The target is a virulence factor domain-containing protein from a candidate division KSB1 bacterium, possibly just one domain of it.

Target sequence: MAFYQILFWQDIPSQVKAWDDFDEVKIEMPPRFTGRIDQEAQAQGLVETDDYLQQWRWSEIMEREGAPEEVASAIRKELEASAGD

Starting nanobody, numbered sequentially along the chain: QVQLQESGGGLVQAGDSLRLSCTTSGSLSNIPVAGWFRQAPGEEREFGASIFRSGVTSYADSVKGRFTISRDNAKNTVYLQMNSLKAEDTAVYYCAALMLDTDGVPSPDYYWGQGTQVTVSS

The two are predicted to dock like this:
């Protein structure tokens, strides 16, 4: 059993963090997700103001069966599938 | 703490080019966005250009087509190539960067350089 959170910019995932009493794992989404964040921030004109910084958020803490590494990998794959990857 | 060190400013003639450099003391790969702002005497600081870690760029309308921002991760340096300079480009140019913390989350504050003077005479 591991806990996990997803780091978002607006609704675009950037990384998955998973942990238990023994280990913590952080994995980034594939580079195309960072590219989407950057393109959207540019398109909205957010880099000129504090608004860009305010878009970063952690999800609520969730739980899933497995070790932290297995959980982080599974969540990333699900997020990739949801984005049409 | 990350430090930003600007160089390349100076006095030039209208129509000339200058290249500004902003060297970071930390890895540029940990800087999701960096940019250049400028401030003329008696005016508010205004946005000039920005570049994301992904390579996406943005420019103020006043500099589009004349200025080019780029980054070199191997040298930990962000560049501003300024072509076709005008007297209106006279300002102190500041480098700014947003840093990631140890958890990979952007810090709440931008880091700023001390600025470099660019003066364009007619």
């Amino acid at each position: 059993m591991a806990f996990y959170q997803i780091l978002f910019w607006q609704d675009i995932p950037s990384q998955v963090k998973a942990w238990d009493d023994f280990d913590e794992v952080k994995i980034e989404m594939p580079p195309r997700f960072t590219g989407r964040i950057d393109q959207e921030a540019q398109a909205q004109g957010l880099v000129e103001t504090d608004d860009y910084l305010q878009q970063w958020r952690w999800s609520e803490i969730m739980e899933r069966e497995g070790a932290p590494e297995e959980v982080a990998s599974a969540i990333r794959k699900e997020l990739e599938a949801s984005a049409g990857d | 703490q990350v430090q930003l060190q600007e160089s390349g400013g100076g006095l030039v003639q209208a129509g000339d080019s200058l290249r500004l450099s902003c060297t970071t003391s930390g890895s540029l790969s940990n800087i999701p966005v960096a940019g250049w702002f400028r401030q003329a005497p008696g005016e508010e600081r205004e946005f000039g250009a920005s570049i994301f870690r992904s390579g996406v760029t943005s420019y103020a309308d006043s500099v589009k087509g004349r200025f080019t921002i780029s980054r070199d991760n191997a040298k930990n340096t962000v560049y501003l190539q300024m072509n076709s300079l005008k007297a209106e480009d006279t300002a102190v140019y500041y480098c700014a960067a947003l840093m990631l913390d140890t958890d990979g989350v952007p810090s709440p504050d931008y880091y700023w350089g001390q600025g470099t003077q660019v003066t364009v005479s007619s």

All structures and binding effects here are model predictions, and experiments might show something different.

## Candidate 1: V33L

V33L, in CDR1, is predicted to strengthen binding and becomes the baseline. The starting nanobody has no reliably placed complex, whereas this one settles with L33 against target Y52. Leucine reaches further than valine, which probably gives the loop a nonpolar foothold on that ring.

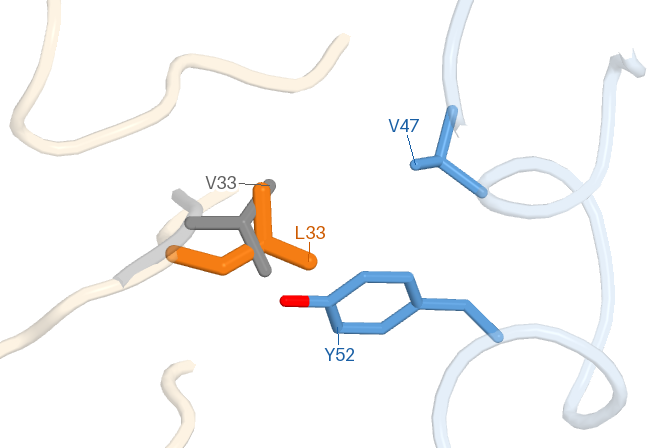
V33L near target V47 and Y52, with the old side chain gray, the new one orange and target residues blue. In every panel, a dashed line is a polar contact in that particular model; the text counts only contacts that most of the models share.

## Candidate 2: S54T, V56I, L98V, P106R

With S54T and V56I in CDR2 and L98V and P106R in CDR3, computed binding goes up, and all four carry forward. T54 keeps serine's hydrogen bond to target D38, adds a backbone bond to it and packs against target T34 and D38. I56 extends its contact with target D38 and Q42 to Q39, so both slightly larger side chains cover more of this helix. V98 stays on target Y52 and L53, while R106 trades packing on target W56 for a backbone hydrogen bond to W58.

The pose also shifts. Binder P32 reaches target Y52 and W56, binder S50 bonds to the target V47 backbone, and CDR3 gives up contacts with target L7, Q15 and K26. No single substitution can be credited.

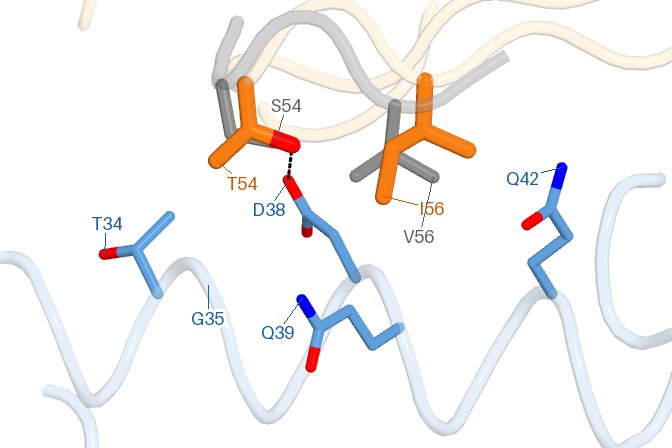
V56I and S54T beside target T34, G35, D38, Q39 and Q42.

## Candidate 3: G104D, D109W

The CDR3 pair G104D and D109W leaves computed binding about level, so the baseline stands. G104 only grazes target K17, E24 and K26, and aspartate finds no lasting partner. Position 109 just brushes target L53 with either side chain. Binder R106 loses its backbone bond, but both substituted sites appear peripheral.

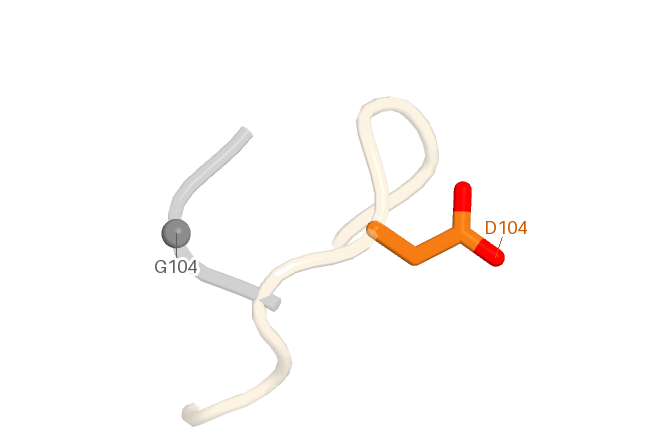
G104D, with the old binder overlaid on the new pose and no target residue close enough to draw.

## Candidate 4: S50I, F52S

Computed binding goes down sharply with S50I and F52S in CDR2, and the complex can no longer be placed reliably. In the baseline, binder S50 hydrogen-bonds to the target V47 backbone, and binder F52 sits among target D38, A41, V47 and Y52. Isoleucine cannot make that side-chain bond and serine cannot fill that space, so either could be responsible.

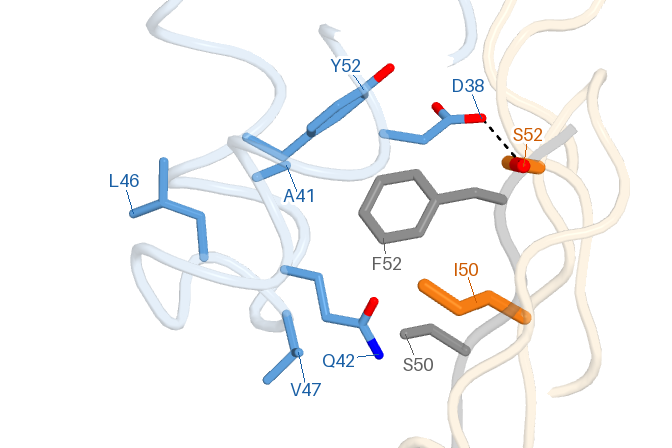
F52S and S50I with target D38, A41, Q42, L46, V47 and Y52.

## Candidate 5: L33Q, L100M

Together, L33Q in CDR1 and L100M in CDR3 are predicted to weaken binding. Q33 still touches target Y52 but swaps packing on target V47 for a hydrogen bond to its backbone. M100 keeps target W56 and adds L7. A polar amide in a nonpolar patch is a plausible cost, though the two effects are not separated.

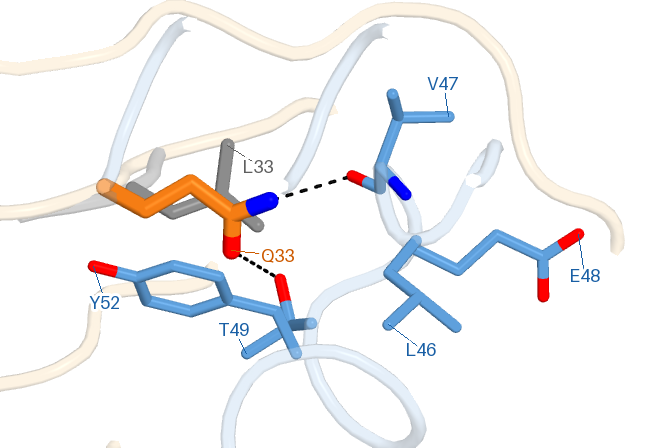
L33Q with target L46, V47, E48, T49 and Y52.

## Candidate 6: L33F, R106F

Placing phenylalanines in CDR1 and CDR3, through L33F and R106F, is predicted to weaken binding greatly. F33 keeps leucine's partners, target V47 and Y52, and F106 replaces a backbone bond with packing along target W56, R57 and W58. Elsewhere, binder P32 leaves target Y52, S50 loses its bond to target V47, and T54 loses its backbone bond to target D38. The added bulk may push these neighbours out of place.

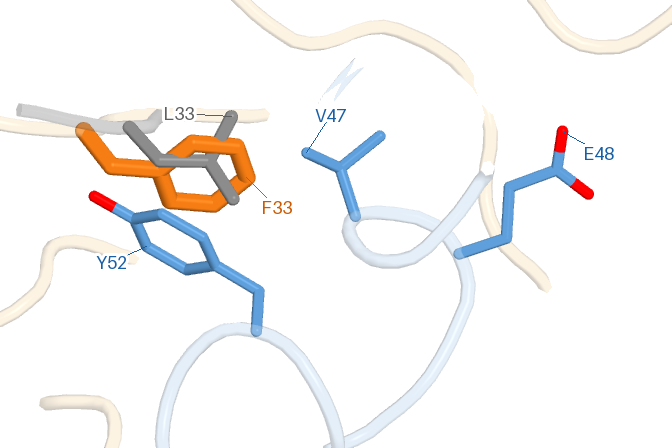
L33F next to target V47, E48 and Y52.

## Candidate 7: F52K

F52K alone sends computed binding far down and leaves no dependable pose. Lysine might seem a match for nearby target D38, but the binder's phenylalanine also lies against target A41, V47 and Y52. This largely nonpolar site probably needs a ring to fill it and tolerates a buried charge poorly.

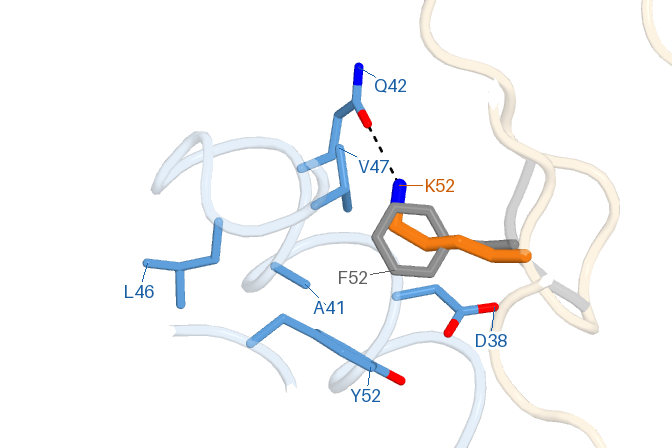
F52K among target D38, A41, Q42, L46, V47 and Y52.

## Candidate 8: S50N

S50N, in CDR2, is predicted to weaken binding. Asparagine keeps the hydrogen bond to the target V47 backbone and even packs on that residue. However, binder S58 comes off target V47, P32 comes off target Y52, and R106 loses its bond to target W58. The position seems to have room for only a small donor.

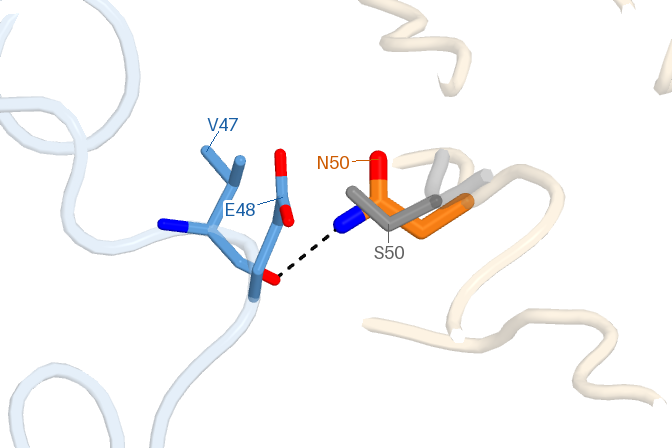
S50N beside target V47 and E48.

## Candidate 9: L33V, T54S, S58T, Y110W

Computed binding goes down when the reversions L33V and T54S are combined with S58T in CDR2 and Y110W in CDR3. V33 loses target V47, S54 loses target T34 while staying bonded to D38, and W110 keeps target L53 but loses T49. T58 adds a hydrogen bond to target Q42, yet the binder's P32 contact with target Y52 and its S50 bond to target V47 disappear. The result agrees with the earlier preference for L33 without isolating it.

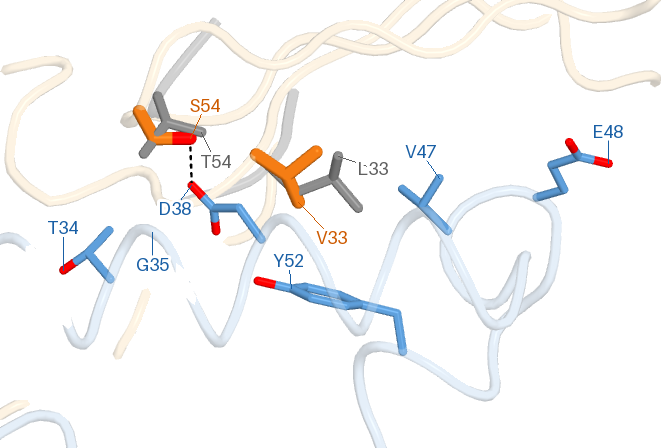
T54S and L33V with target T34, G35, D38, V47, E48 and Y52.

## Candidate 10: L33T, F52Y, R106D, D109K

L33T, F52Y, R106D and D109K, spread across the three CDRs, are predicted to weaken binding severely, with no trustworthy pose remaining. Threonine and tyrosine bring hydroxyls to the binder positions that pack on target V47 and Y52, which may disturb that patch. The charge reversals in CDR3 could also contribute.

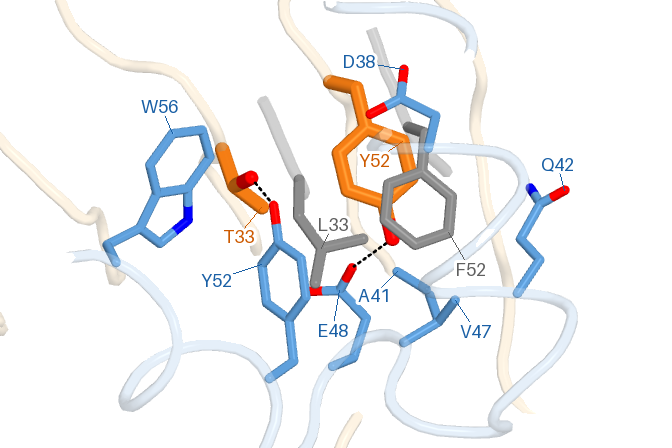
F52Y and L33T with target D38, A41, Q42, V47, E48, Y52 and W56.

## Candidate 11: P32R, V105P

P32R in CDR1 and V105P in CDR3 are predicted to strengthen binding, and both join the baseline. R32 keeps proline's packing on target Y52 and W56 and adds a salt bridge to target E28. Arginine suits such a site, since its long stem can lie on rings while its tip reaches an acid. P105, like the valine, is only marginally in contact. Binder R53 and R106 lose hydrogen bonds to target T34 and W58, respectively. The new bridge is the likelier source of the gain.

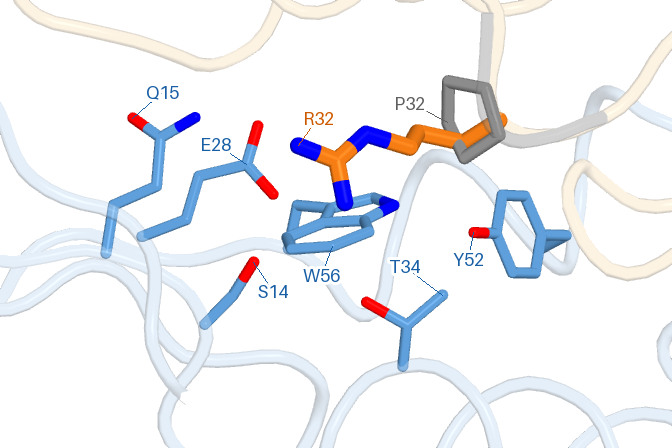
P32R with target S14, Q15, E28, T34, Y52 and W56.

## Candidate 12: S107I, P108N

With S107I and P108N in CDR3, computed binding goes down. Both sites move from glancing contact to real packing, I107 on target L7, W56, R57 and W58, and N108 on target L53. Binder A96 and T102 gain contacts too. Binder R53, however, loses its salt bridge to target E28, which may outweigh the extra packing.

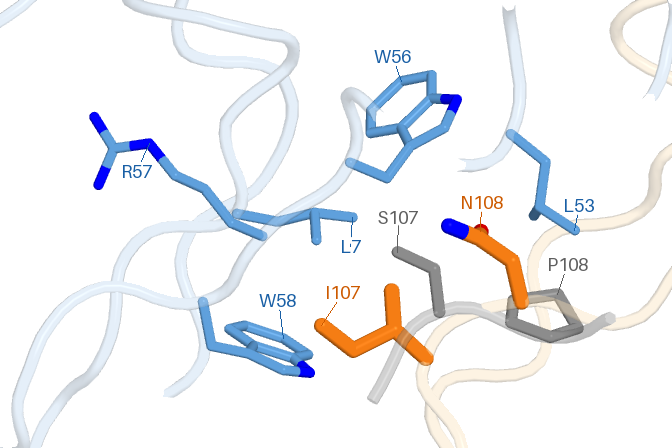
S107I and P108N with target L7, L53, W56, R57 and W58.

## Candidate 13: T54N

The single CDR2 substitution T54N is predicted to weaken binding considerably. Threonine packs on target T34 and D38 and bonds to D38 through both side chain and backbone, whereas asparagine scarcely reaches D38. The bridge from binder R53 to target E28 also goes, and framework contacts rearrange. A short hydroxyl side chain appears to be what seats CDR2 on this helix.

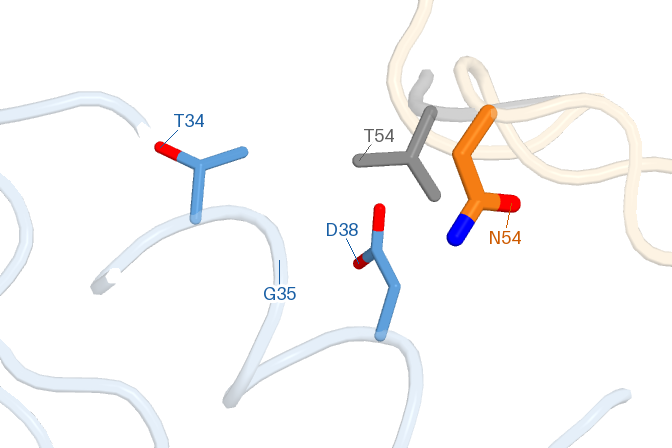
T54N beside target T34, G35 and D38.

## Candidate 14: D109A

D109A makes little difference to computed binding and is not kept. Aspartate only skims target L53, and alanine has no stable contact. Despite small shifts in packing elsewhere, this CDR3 side chain again seems to contribute little.

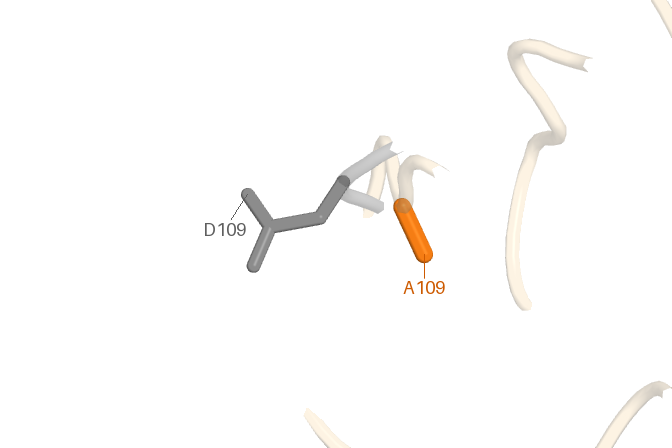
D109A, with the old binder overlaid on the new pose and no target residue near enough to show.

## Candidate 15: P108V

Computed binding holds roughly steady with P108V, and the baseline keeps its proline. Valine exchanges a faint touch on target L53 for packing on L7 and W56, while binder R53 and D101 gain contacts with target T34 and K26, respectively. The contacts do not explain why this brings no benefit.

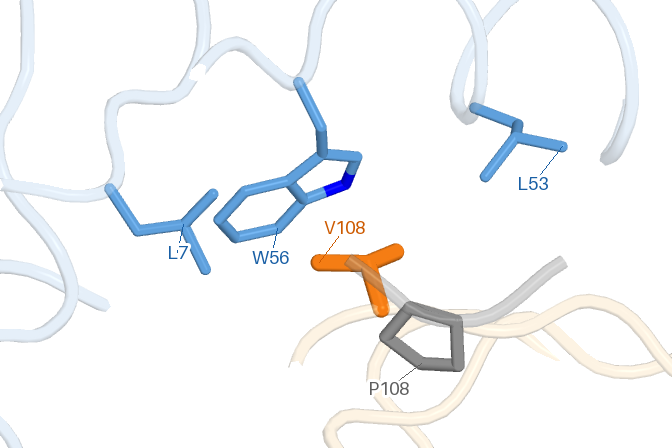
P108V near target L7, L53 and W56, with the old binder overlaid on the new pose.

## Candidate 16: L100N

L100N, in CDR3, is predicted to weaken binding. Leucine rests on target W56, whereas asparagine hydrogen-bonds to target E28, and binder R32 loses its salt bridge to that same acid. The amide may compete with arginine, so a neutral bond comes at the price of both a charge pair and nonpolar packing.

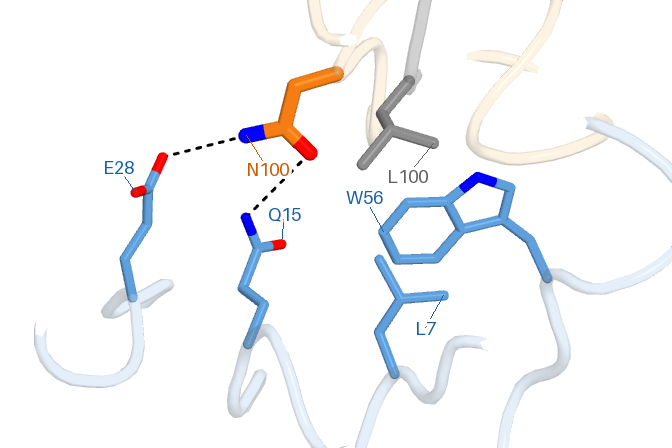
L100N with target L7, Q15, E28 and W56.

## Candidate 17: R32I

Computed binding goes down steeply with R32I. Isoleucine preserves packing on target Y52 and W56 but cannot pair with target E28. Binder L33 also loses target V47 and F37 loses target E48, while CDR3 gains contacts with target K26 and L53. This single substitution suggests that arginine's charged tip matters well beyond the packing of its stem.

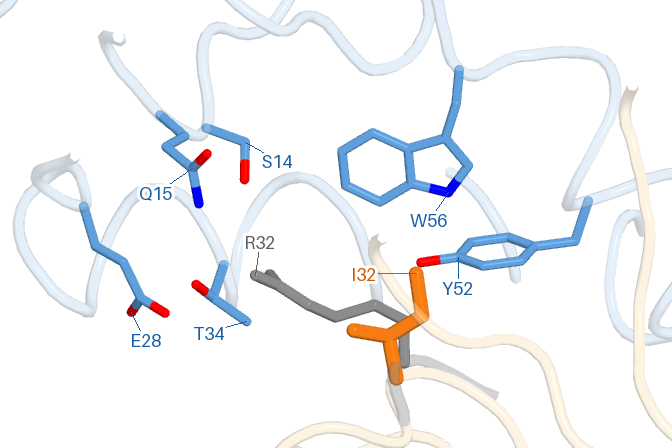
R32I with target S14, Q15, E28, T34, Y52 and W56.

## Candidate 18: S50F, V98F, S107L, Y110H

S50F in CDR2, with V98F, S107L and Y110H in CDR3, is predicted to weaken binding by a wide margin. F50 loses the bond to target V47 and hardly meets it. F98 gives up target T49 for W56, L107 packs on target W56 and R57, and H110 moves from target D50 to L53. Binder R32 abandons target E28 and Y52 for a bridge to D38, and L33 loses target T49. The larger side chains probably distort the fit, but their shares are unknown.

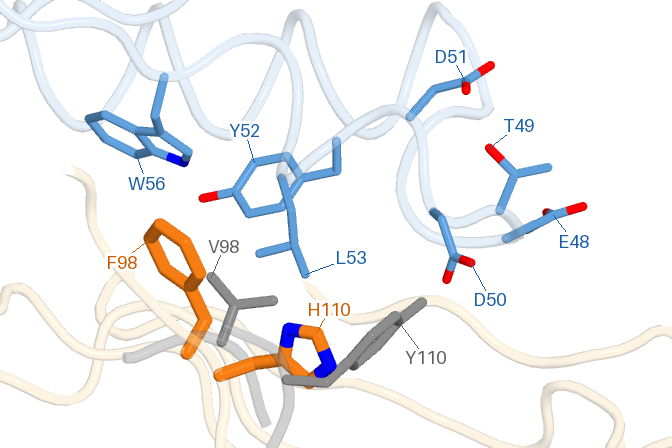
V98F and Y110H with target E48, T49, D50, D51, Y52, L53 and W56.

## Candidate 19: Y110L

With Y110L in CDR3, computed binding goes up, and the substitution is kept. Tyrosine lies against target D50, whereas leucine packs on target T49. A smaller aliphatic side chain may fit better beside threonine than a ring does beside aspartate.

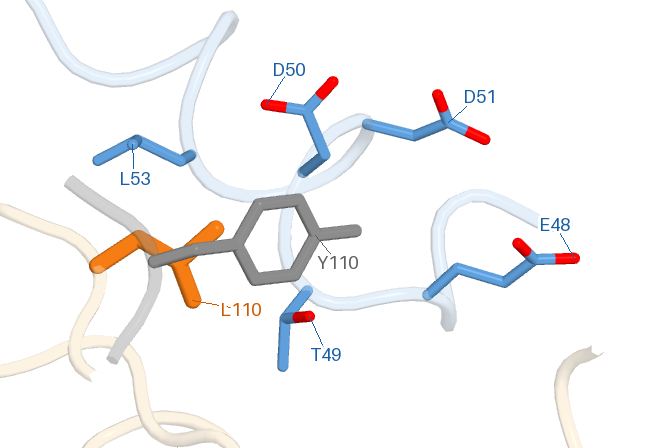
Y110L with target E48, T49, D50, D51 and L53.

## What the target wants

Candidate 19 is the best design overall, with a confidently modelled interface and far stronger predicted binding than the start. It carries P32R, V33L, S54T, V56I, L98V, V105P, P106R and Y110L.

Final sequence: QVQLQESGGGLVQAGDSLRLSCTTSGSLSNIRLAGWFRQAPGEEREFGASIFRTGITSYADSVKGRFTISRDNAKNTVYLQMNSLKAEDTAVYYCAAVMLDTDGPRSPDLYWGQGTQVTVSS

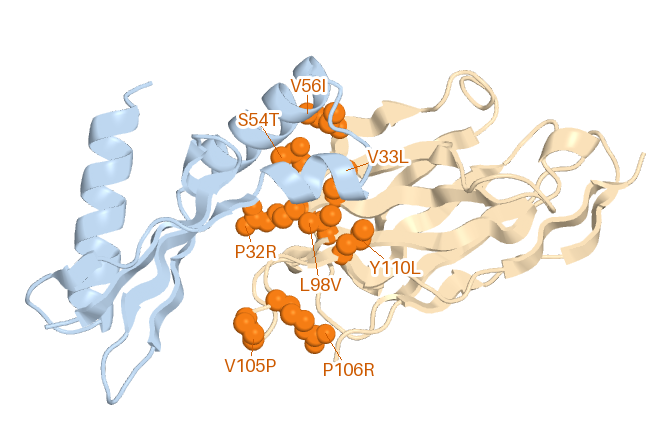
The final complex, with the target pale blue, the binder pale orange and side chains that differ from the start as orange spheres.

The predictions favor close nonpolar packing around target V47, T49, Y52 and L53. On the binder, that means phenylalanine at 52, leucine at 33 and compact aliphatic residues at 98 and 110, supported by framework F37 and F47. A nonpolar residue at binder 100 suits the area around target L7 and W56.

They also favor a few precise polar contacts. Binder R32 and R53 both pair with target E28, and a small serine at binder 50 bonds to the target V47 backbone. Threonine at binder 54 holds target D38, with I56 lying along the same helix.

The changes to avoid, by these predictions, are a charge at binder 52, larger side chains at 50, asparagine at 54 or 100, and anything that breaks the E28 salt bridges. Binder 104 and 109 offer little with the residues tried. Extra packing from binder 106 to 108 brings no predicted gain in the candidates that add it, so any new contact is best judged by what it displaces.